# Side-chain changes in an antibody Fv against a Paenibacillus response regulator

A lysine projects from a strand of the target, a response regulator from Paenibacillus, and pairs with glutamates from separate loops of an antibody Fv. The Fv's VH domain covers this strand and its surroundings, while VL lies mainly along a helix near the target's N terminus. Every structure and binding effect described here comes from computation, not measurement.

Target sequence: MIKAYLLDANERDIKHLAQLLGLIGGISVIGKSTHPFDVIKSVGLLQPDVLFLDVQLPGMQGLIVAEQVREQYPAVQIVVVTESKNYALWAFDQQMVDYVLKPFDQVRLKQAMQRLRARLSIKGS

Starting Fv: VH: QVQLVQSGAEVKKPGASVKVSCKASGYTFKFYEINWMRQAPGQGLEWMGWIDPVNGRTTYADKFQGRVTFTLDTSISTAYMELSRLRSDDTAVYYCAREDSEKAAGTFAYWGQGTLVTVSS VL: DVVMTQSPLSLPVTLGQPASISCRSSQSLLAYWGFNPLHWYLQKPGQSPQLLIYLASNRYSGVPDRFSGSGSGTDFTLKISRVEAEDVGVYYCMQSLLDPDTFGQGTKLEIK

Computed backbone of the complex, before any changes:
């Protein structure tokens, strides 16, 4: 069971993503937050396998948090889920699992989950 | 097995406060938020809000903002709901609940047994 | 807030016969990914609610297959193919598309 943490400033988007992950199956949402600076503490305490992250947070806080997670918890994988097209090169440089543009459907999220499972299987072996 | 066990029934006077406990077992407490609902006699269910067990952040439904407080004691895996300035229309059964985020995210799959709070003069 | 309206509010049913409960929302619940965050609960006498159906049509674990859900958008239906004595209680629909989560007013199913 993959353990997921969700970060997005939009509470509705968090709720929808959690619902869709539940339908896909094999993923347990163990934490959610609209507050980017809760994430470092929560990731340390909860030790999720993946952080789902919208980078469009005030003051570039999404990018800052993502880089801190990569640095402090390199085993935690990151999937970017966002409305903005502007951060795709940054996400590539940060070795994110995937970059999912809003709005998205179940098919697109399943593709991201396939990439995530492949990444986690390599690390587990 | 997931269990949520709530404190016993309470009788309160108008203007008082009540604090209901919800002790969790059978799962890792810090992984799941606790939601609170209530059900007035002969009426439907009403969502009151939730608390994050990791950081203590809360969301309250607008109707209860300013009168309800959710707290935690993580050392004993227990959540608390306190409702202040009680009125007679606060008479209800109060429930804590947890989702099944593996199968039915966004729903309330696990419920406490309920706590009757009666507000009467 | 999204208003959920159930009908009927009282449903007397002969044992072994089918039952049907309607739930209508004040706005569409069809999410852009093609699913409806509409859920059904049963509250048996003296008990806490229990989850029956999630996302309009999926049976939760341990729920008998005589229960089924259908519908999309604003109109949803819970069906019981053959009512049993243990099905007595109040049925609630709930939407979880928009905050706050809101419940229907309930449908009381009784054996006549």

Numbering is sequential along each chain and follows no antibody scheme. Binder residues are marked VH or VL, and unmarked residues belong to the target. Each design is built from, and compared with, the best so far, called the template.

## VH Lys30 to Leu

VH Lys30, in CDR-H1, hydrogen bonds to the backbone of target Leu45 and rests against Leu46. With leucine in its place, the design is predicted to bind better and becomes the template. The new side chain only grazes Ile30 and Leu46. A nonpolar residue may suit these surroundings better than a charged one, although the contacts alone do not explain the gain.

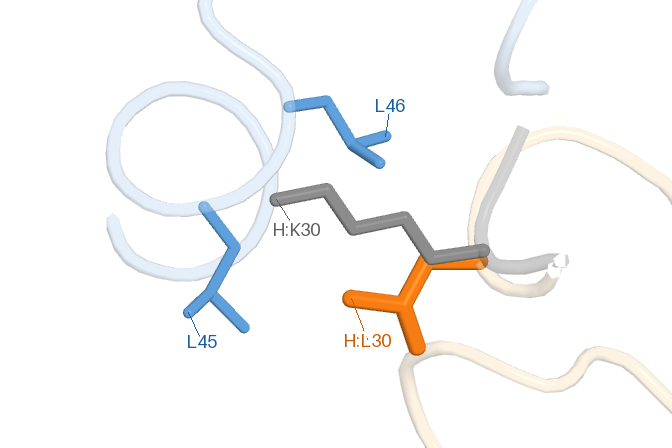
VH Lys30 to Leu beside target Leu45 and Leu46, with the old side chain gray, the new one orange and target residues blue. Here and below, any dashes link polar atoms that lie close in one sampled model; only those that persist from model to model count as bonds in the text.

## VL Leu97 to Ile and VL Leu98 to Ser

In CDR-L3, VL Leu97 lies against target Arg12 and His16, while VL Leu98 skims Arg12 and Lys15. Changing them to isoleucine and serine strengthens the modelled interaction, and both changes carry forward. VL Ile97 retains the His16 contact, and VL Ser98 now meets Arg12. A small polar residue plausibly suits this charged patch, but neither change can be credited alone.

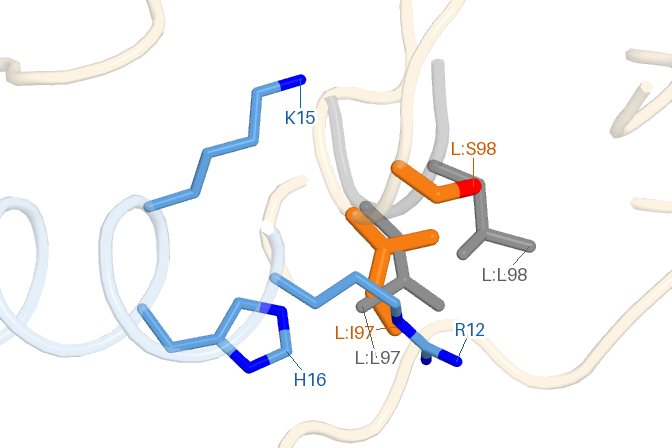
VL Leu97 to Ile and VL Leu98 to Ser, with target Arg12, Lys15 and His16.

## VH Phe31 to Val and VH Glu102 to Gln

VH Phe31 in CDR-H1 sits against target Lys3, Ile30 and Leu46, and VH Glu102 in CDR-H3 against Met1 and Ser28. The design with valine and glutamine at these positions ranks far worse and is set aside. Valine reaches only Ile30, and glutamine only Met1. Valine is probably too short to span the patch that the ring covers, though the second change may also contribute.

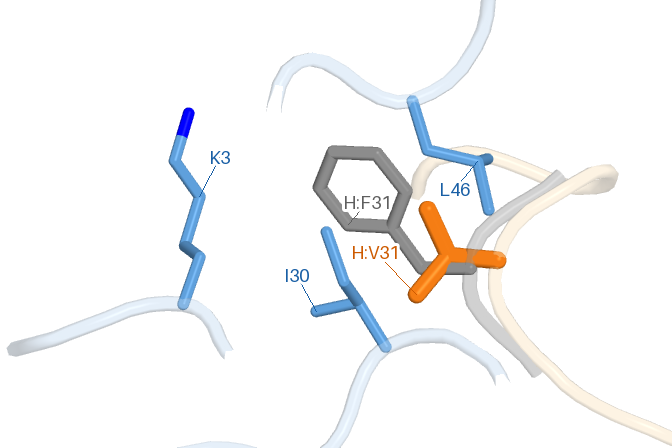
VH Phe31 to Val, with target Lys3, Ile30 and Leu46.

## VH Trp50 to Leu and VL Trp33 to Pro

Leucine replaces VH Trp50, a CDR-H2 residue with no lasting target contact. Proline replaces VL Trp33 in CDR-L1, which touches Asp13, His16, Leu20 and Phe104 and hydrogen bonds to the Phe104 backbone. The design ranks about the same, so the template stays. Neither new residue engages the target consistently, but VH Val54 gains contact with Leu45 and VL Tyr32 with His16. Either these gains compensate, or the CDR-L1 tryptophan contributes less than its contacts suggest.

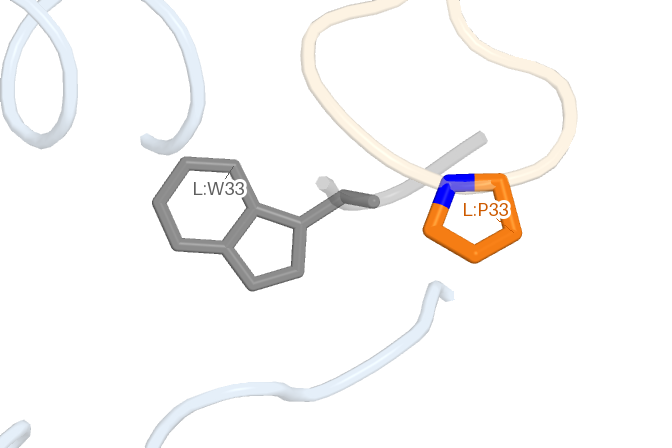
VL Trp33 to Pro, with the old binder laid onto the new pose and no target residue close enough to draw.

## VH Phe31 to Val and VH Arg57 to Gln

Valine again replaces VH Phe31 over Lys3, Ile30 and Leu46. Glutamine replaces VH Arg57 in CDR-H2, which lies against target His35 and forms a salt bridge with Asp38. Predicted binding is far worse, and neither change is kept. The Fv cannot be placed reliably on the target, so its new contacts are unknown. Disturbing both sites may leave VH poorly anchored.

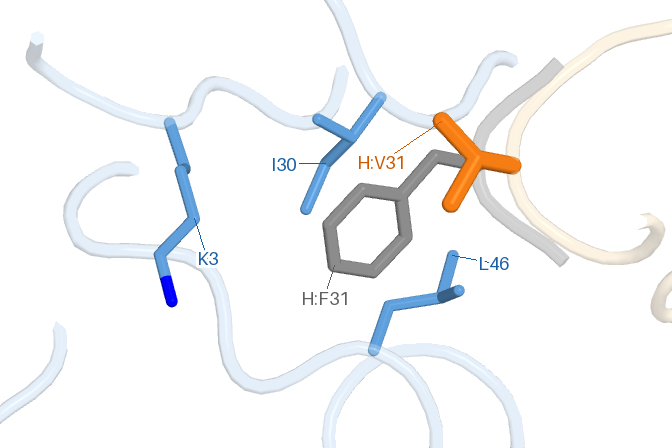
VH Phe31 to Val, shown with target Lys3, Ile30 and Leu46.

## VH Leu30 to Met and VH Val54 to Asn

VH Leu30, at the fringe of Ile30 and Leu46, becomes methionine, and VH Val54, which presses on Ser42 and Leu46 from CDR-H2, becomes asparagine. The modelled interaction gets weaker, and the template stands. Methionine remains peripheral. Asparagine hydrogen bonds to Ser42 and still touches Leu46, while the VL Ile97 backbone gains a hydrogen bond to Arg12. The new bonds may not repay the cost of stripping water from an amide beside a leucine, although the two changes are not separated.

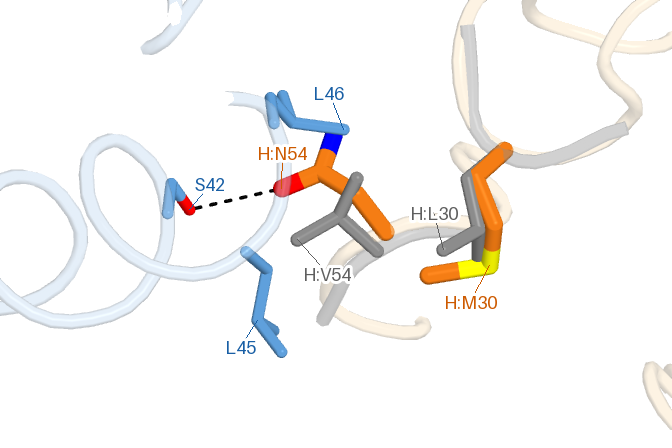
VH Val54 to Asn and VH Leu30 to Met, with target Ser42, Leu45 and Leu46.

## VH Phe31 to Gly

A single change to glycine removes the VH Phe31 ring from Lys3, Ile30 and Leu46. This design is predicted to bind far worse and is dropped. Glycine only brushes Val29, Ile30, Gly31 and Leu46, and added packing between VH Asn55 and Asp38 does not make up the loss. Taken with both valine designs, this suggests that the patch needs a large hydrophobic side chain.

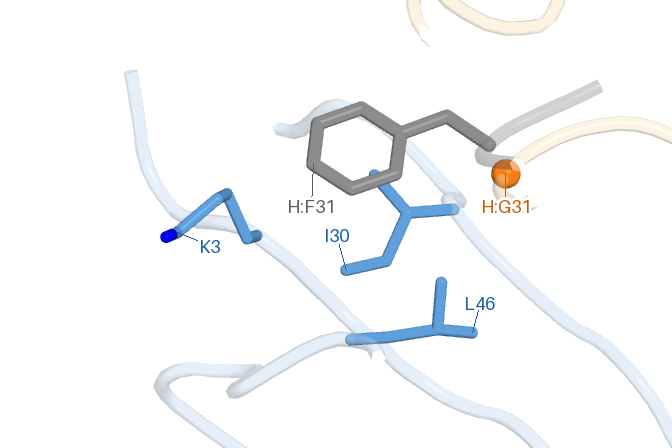
VH Phe31 to Gly, with target Lys3, Ile30 and Leu46.

## VH Ser101 to Phe and VL Tyr32 to Gln

VH Ser101 in CDR-H3 nestles against target Val29, hydrogen bonding to its backbone and to Ser28. VL Tyr32 in CDR-L1 rests on Pro103. With phenylalanine and glutamine in their respective places, the design ranks far worse and is not retained. Phenylalanine touches Val29 without the hydrogen bonds, and glutamine moves to His16, which VL Ala31 no longer contacts. Replacing a small hydroxyl with a bulky ring is a likely cost, but losing the tyrosine may matter too.

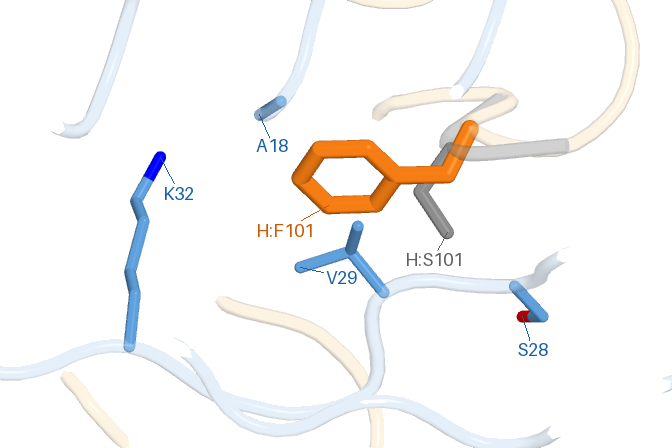
VH Ser101 to Phe, with target Ala18, Ser28, Val29 and Lys32.

## VL Asp99 to Leu

VL Asp99 in CDR-L3 forms a salt bridge with target Lys15 but also sits near the like charge of Glu11. Changing it to leucine makes the modelled interaction far weaker, so aspartate stays. Leucine lies against Glu11, the salt bridge disappears, and VH Glu102 loses contact with Met1. The attraction to Lys15 apparently outweighs any repulsion from Glu11.

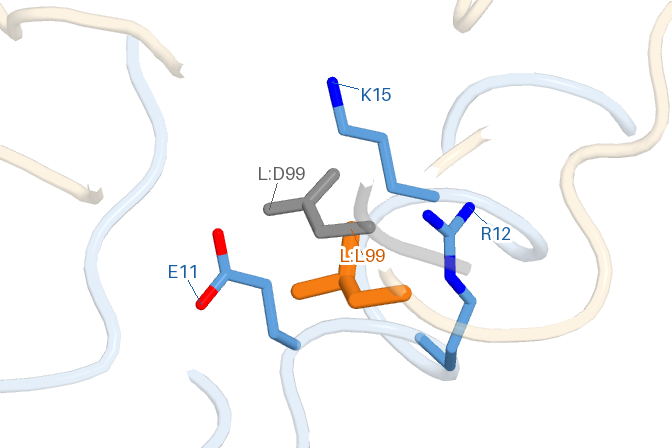
VL Asp99 to Leu, with target Glu11, Arg12 and Lys15.

## VL Trp33 to Gly

Glycine replaces VL Trp33, removing the ring that spans Asp13, His16, Leu20 and Phe104 and its hydrogen bond to the target backbone. The design ranks better and becomes the template. Glycine makes only glancing contact with Phe104 and Asp105, while neighbouring VL Tyr32 gains packing against Phe104. A more flexible loop may let the tyrosine settle there. The proline design agrees that the tryptophan is dispensable, though proline offers no such freedom.

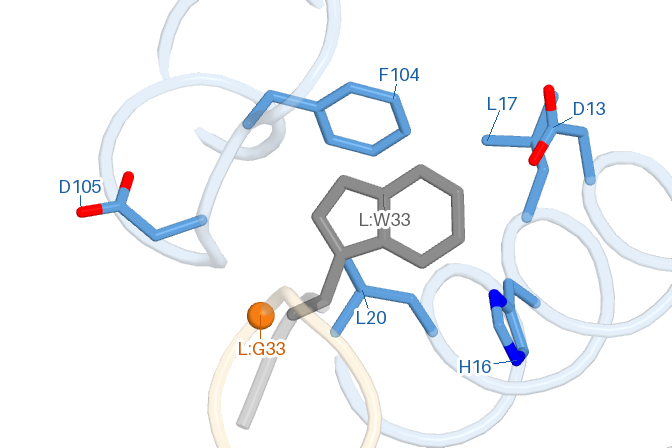
VL Trp33 to Gly, with target Asp13, His16, Leu17, Leu20, Phe104 and Asp105.

## VL Ser96 to Leu and VL Ile97 to Leu

In this template's CDR-L3, VL Ser96 hydrogen bonds to target Gln19 and VL Ile97 leans on Arg12. Leucine at both positions leaves predicted binding essentially unchanged, and the template is kept. VL Leu96 scarcely reaches Lys15 and Gln19, and VL Leu97 only skims Arg12. Contacts of VH Phe31 with Lys3 and VH Ala105 with Gln19 are lost. However, the VL Gly33 backbone gains a hydrogen bond to Gln106, and VH Ser101 now bonds to Val29 backbone to backbone, so small gains and losses may cancel.

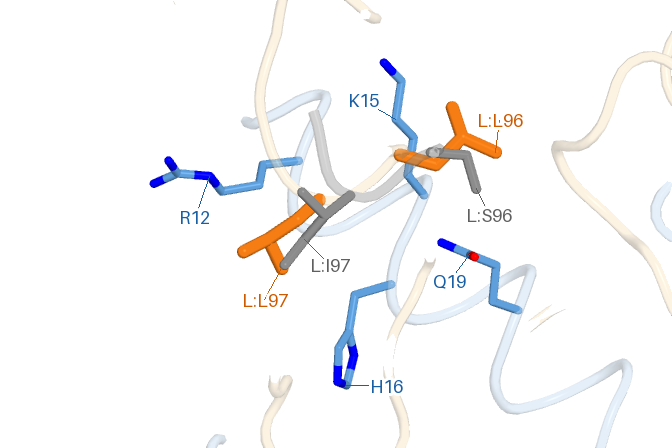
VL Ser96 to Leu and VL Ile97 to Leu, with target Arg12, Lys15, His16 and Gln19.

## VH Glu102 to Met and VL Ser96 to Trp

Methionine replaces VH Glu102, which contacts Met1 and Ser28, and tryptophan replaces VL Ser96, the hydrogen-bond partner of Gln19. The design ranks far worse and is discarded. No dependable arrangement of the complex emerges, so contacts cannot explain the result. Tryptophan may be too large where leucine is tolerated, but both designs that alter VH Glu102 also fare badly.

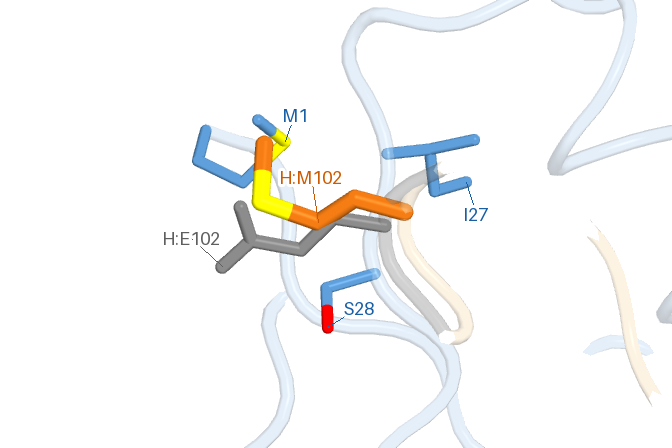
VH Glu102 to Met, with the variant laid onto the earlier design's pose beside target Met1, Ile27 and Ser28.

## VH Arg57 to Tyr and VH Lys103 to Leu

VH Arg57, which contacts His35 and pairs with Asp38, becomes tyrosine. VH Lys103, which just reaches Gly22 from CDR-H3, becomes leucine. The Fv is predicted to bind worse, leaving the template in place. Tyrosine touches His35 and Asp38 and hydrogen bonds to the latter, while leucine grazes Gly22 and Leu23. VH Ala104 takes over the Gln19 contact from VH Ala105, and the VL Ser96 backbone bonds to Lys15. A neutral hydrogen bond may be a poor substitute for the salt bridge, though the leucine could share the cost.

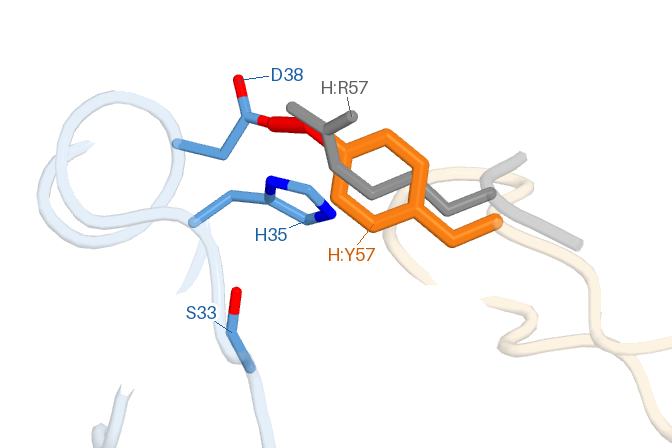
VH Arg57 to Tyr, with target Ser33, His35 and Asp38.

## VH Arg57 to Gln

Here glutamine replaces VH Arg57, the partner of His35 and Asp38, with no accompanying change. The modelled interaction weakens, and arginine is retained. Glutamine loses both partners and only brushes Ser33 and Thr34. As the tyrosine design also suggests, this position appears to favor a long, positive side chain that can reach Asp38.

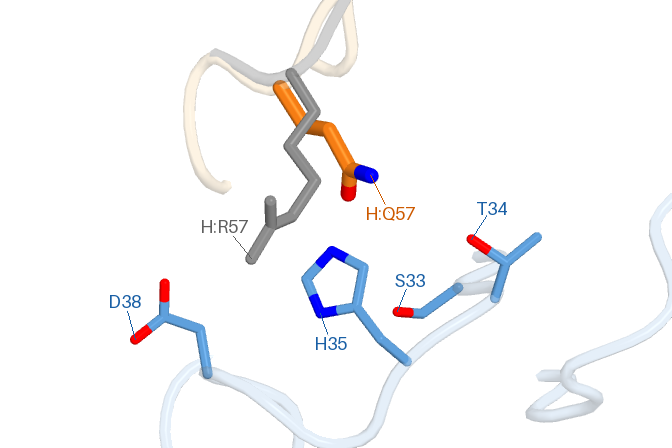
VH Arg57 to Gln, with target Ser33, Thr34, His35 and Asp38.

## VL Ala31 to Ser and VL Ser98 to Gly

VL Ala31 in CDR-L1 rests against target His16, and VL Ser98 has only a faint contact with Lys15 in this template. With serine and glycine respectively, the design is predicted to bind better and becomes the template. VL Ser31 hydrogen bonds to His16, while VL Gly98 lightly touches Glu11, Arg12 and Lys15. Adjacent VL Asp99 now lies against Glu11 and bonds to it through its own backbone. The added hydroxyl, a more pliable CDR-L3, or both could account for the gain.

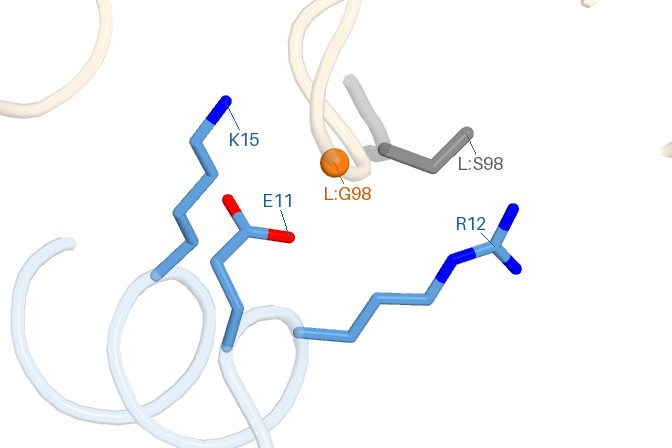
VL Ser98 to Gly, with target Glu11, Arg12 and Lys15.

## VH Asn55 to Gly and VH Ala105 to Val

VH Asn55 in CDR-H2 hydrogen bonds to target Asp38, and VH Ala105 in CDR-H3 fits against Ala18 and Gln19. The design carrying glycine and valine at these positions ranks worse and is not adopted. Glycine has no stable contact, and valine keeps only Ala18. VH Ser101 also loses its hold on Val29, as does VL Pro37 on Gln19. The missing Asp38 bond, or displacement of CDR-H3 by the branched valine, may be responsible.

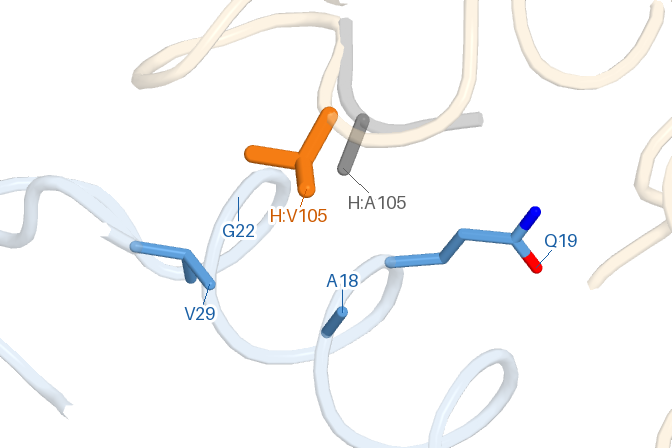
VH Ala105 to Val, with target Ala18, Gln19, Gly22 and Val29.

## The resulting Fv and what the target favors

The best design overall is the template formed by VL Ala31 to Ser and VL Ser98 to Gly. It differs from the start by VH Lys30 to Leu, VL Ala31 to Ser, VL Trp33 to Gly, VL Leu97 to Ile and VL Leu98 to Gly. It ranks far better than the starting Fv, and its interface is predicted with confidence.

Final Fv: VH: QVQLVQSGAEVKKPGASVKVSCKASGYTFLFYEINWMRQAPGQGLEWMGWIDPVNGRTTYADKFQGRVTFTLDTSISTAYMELSRLRSDDTAVYYCAREDSEKAAGTFAYWGQGTLVTVSS VL: DVVMTQSPLSLPVTLGQPASISCRSSQSLLSYGGFNPLHWYLQKPGQSPQLLIYLASNRYSGVPDRFSGSGSGTDFTLKISRVEAEDVGVYYCMQSIGDPDTFGQGTKLEIK

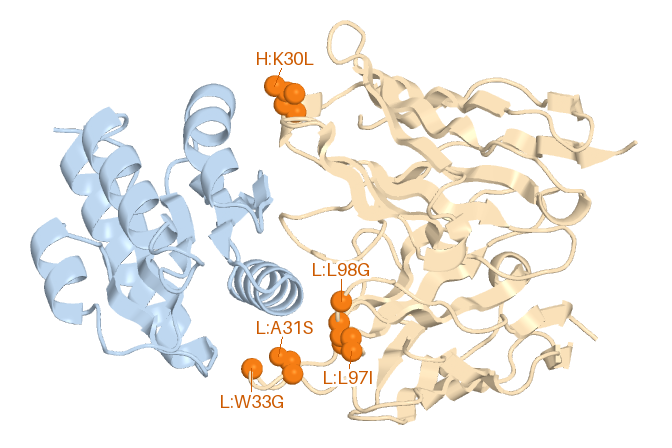
The whole final complex, with the target pale blue, the binder pale orange and side chains that differ from the start as orange spheres.

The predictions most clearly favor a large hydrophobic ring at VH position 31 over target Lys3, Ile30 and Leu46, a negative charge at VL position 99 for Lys15, and arginine at VH position 57 for Asp38. Single changes support each of these, as well as leucine over lysine at VH position 30 and glycine over tryptophan at VL position 33. Further salt bridges, present but untested, join VH Glu33 and VH Glu99 to the strand's Lys32, and VL Asp101 to Lys15.

Paired changes give more tentative support to compact residues at VH Val54, VH Ser101, VH Ala105 and VL Gly98, to hydrogen bonding from VH Asn55 and VL Ser31, and to keeping VH Glu102 and VL Tyr32. The models disfavor shrinking the CDR-H1 ring, replacing the tested salt bridges with neutral contacts and, less certainly, adding bulk where CDR-H3 or CDR-L3 lies close to the target.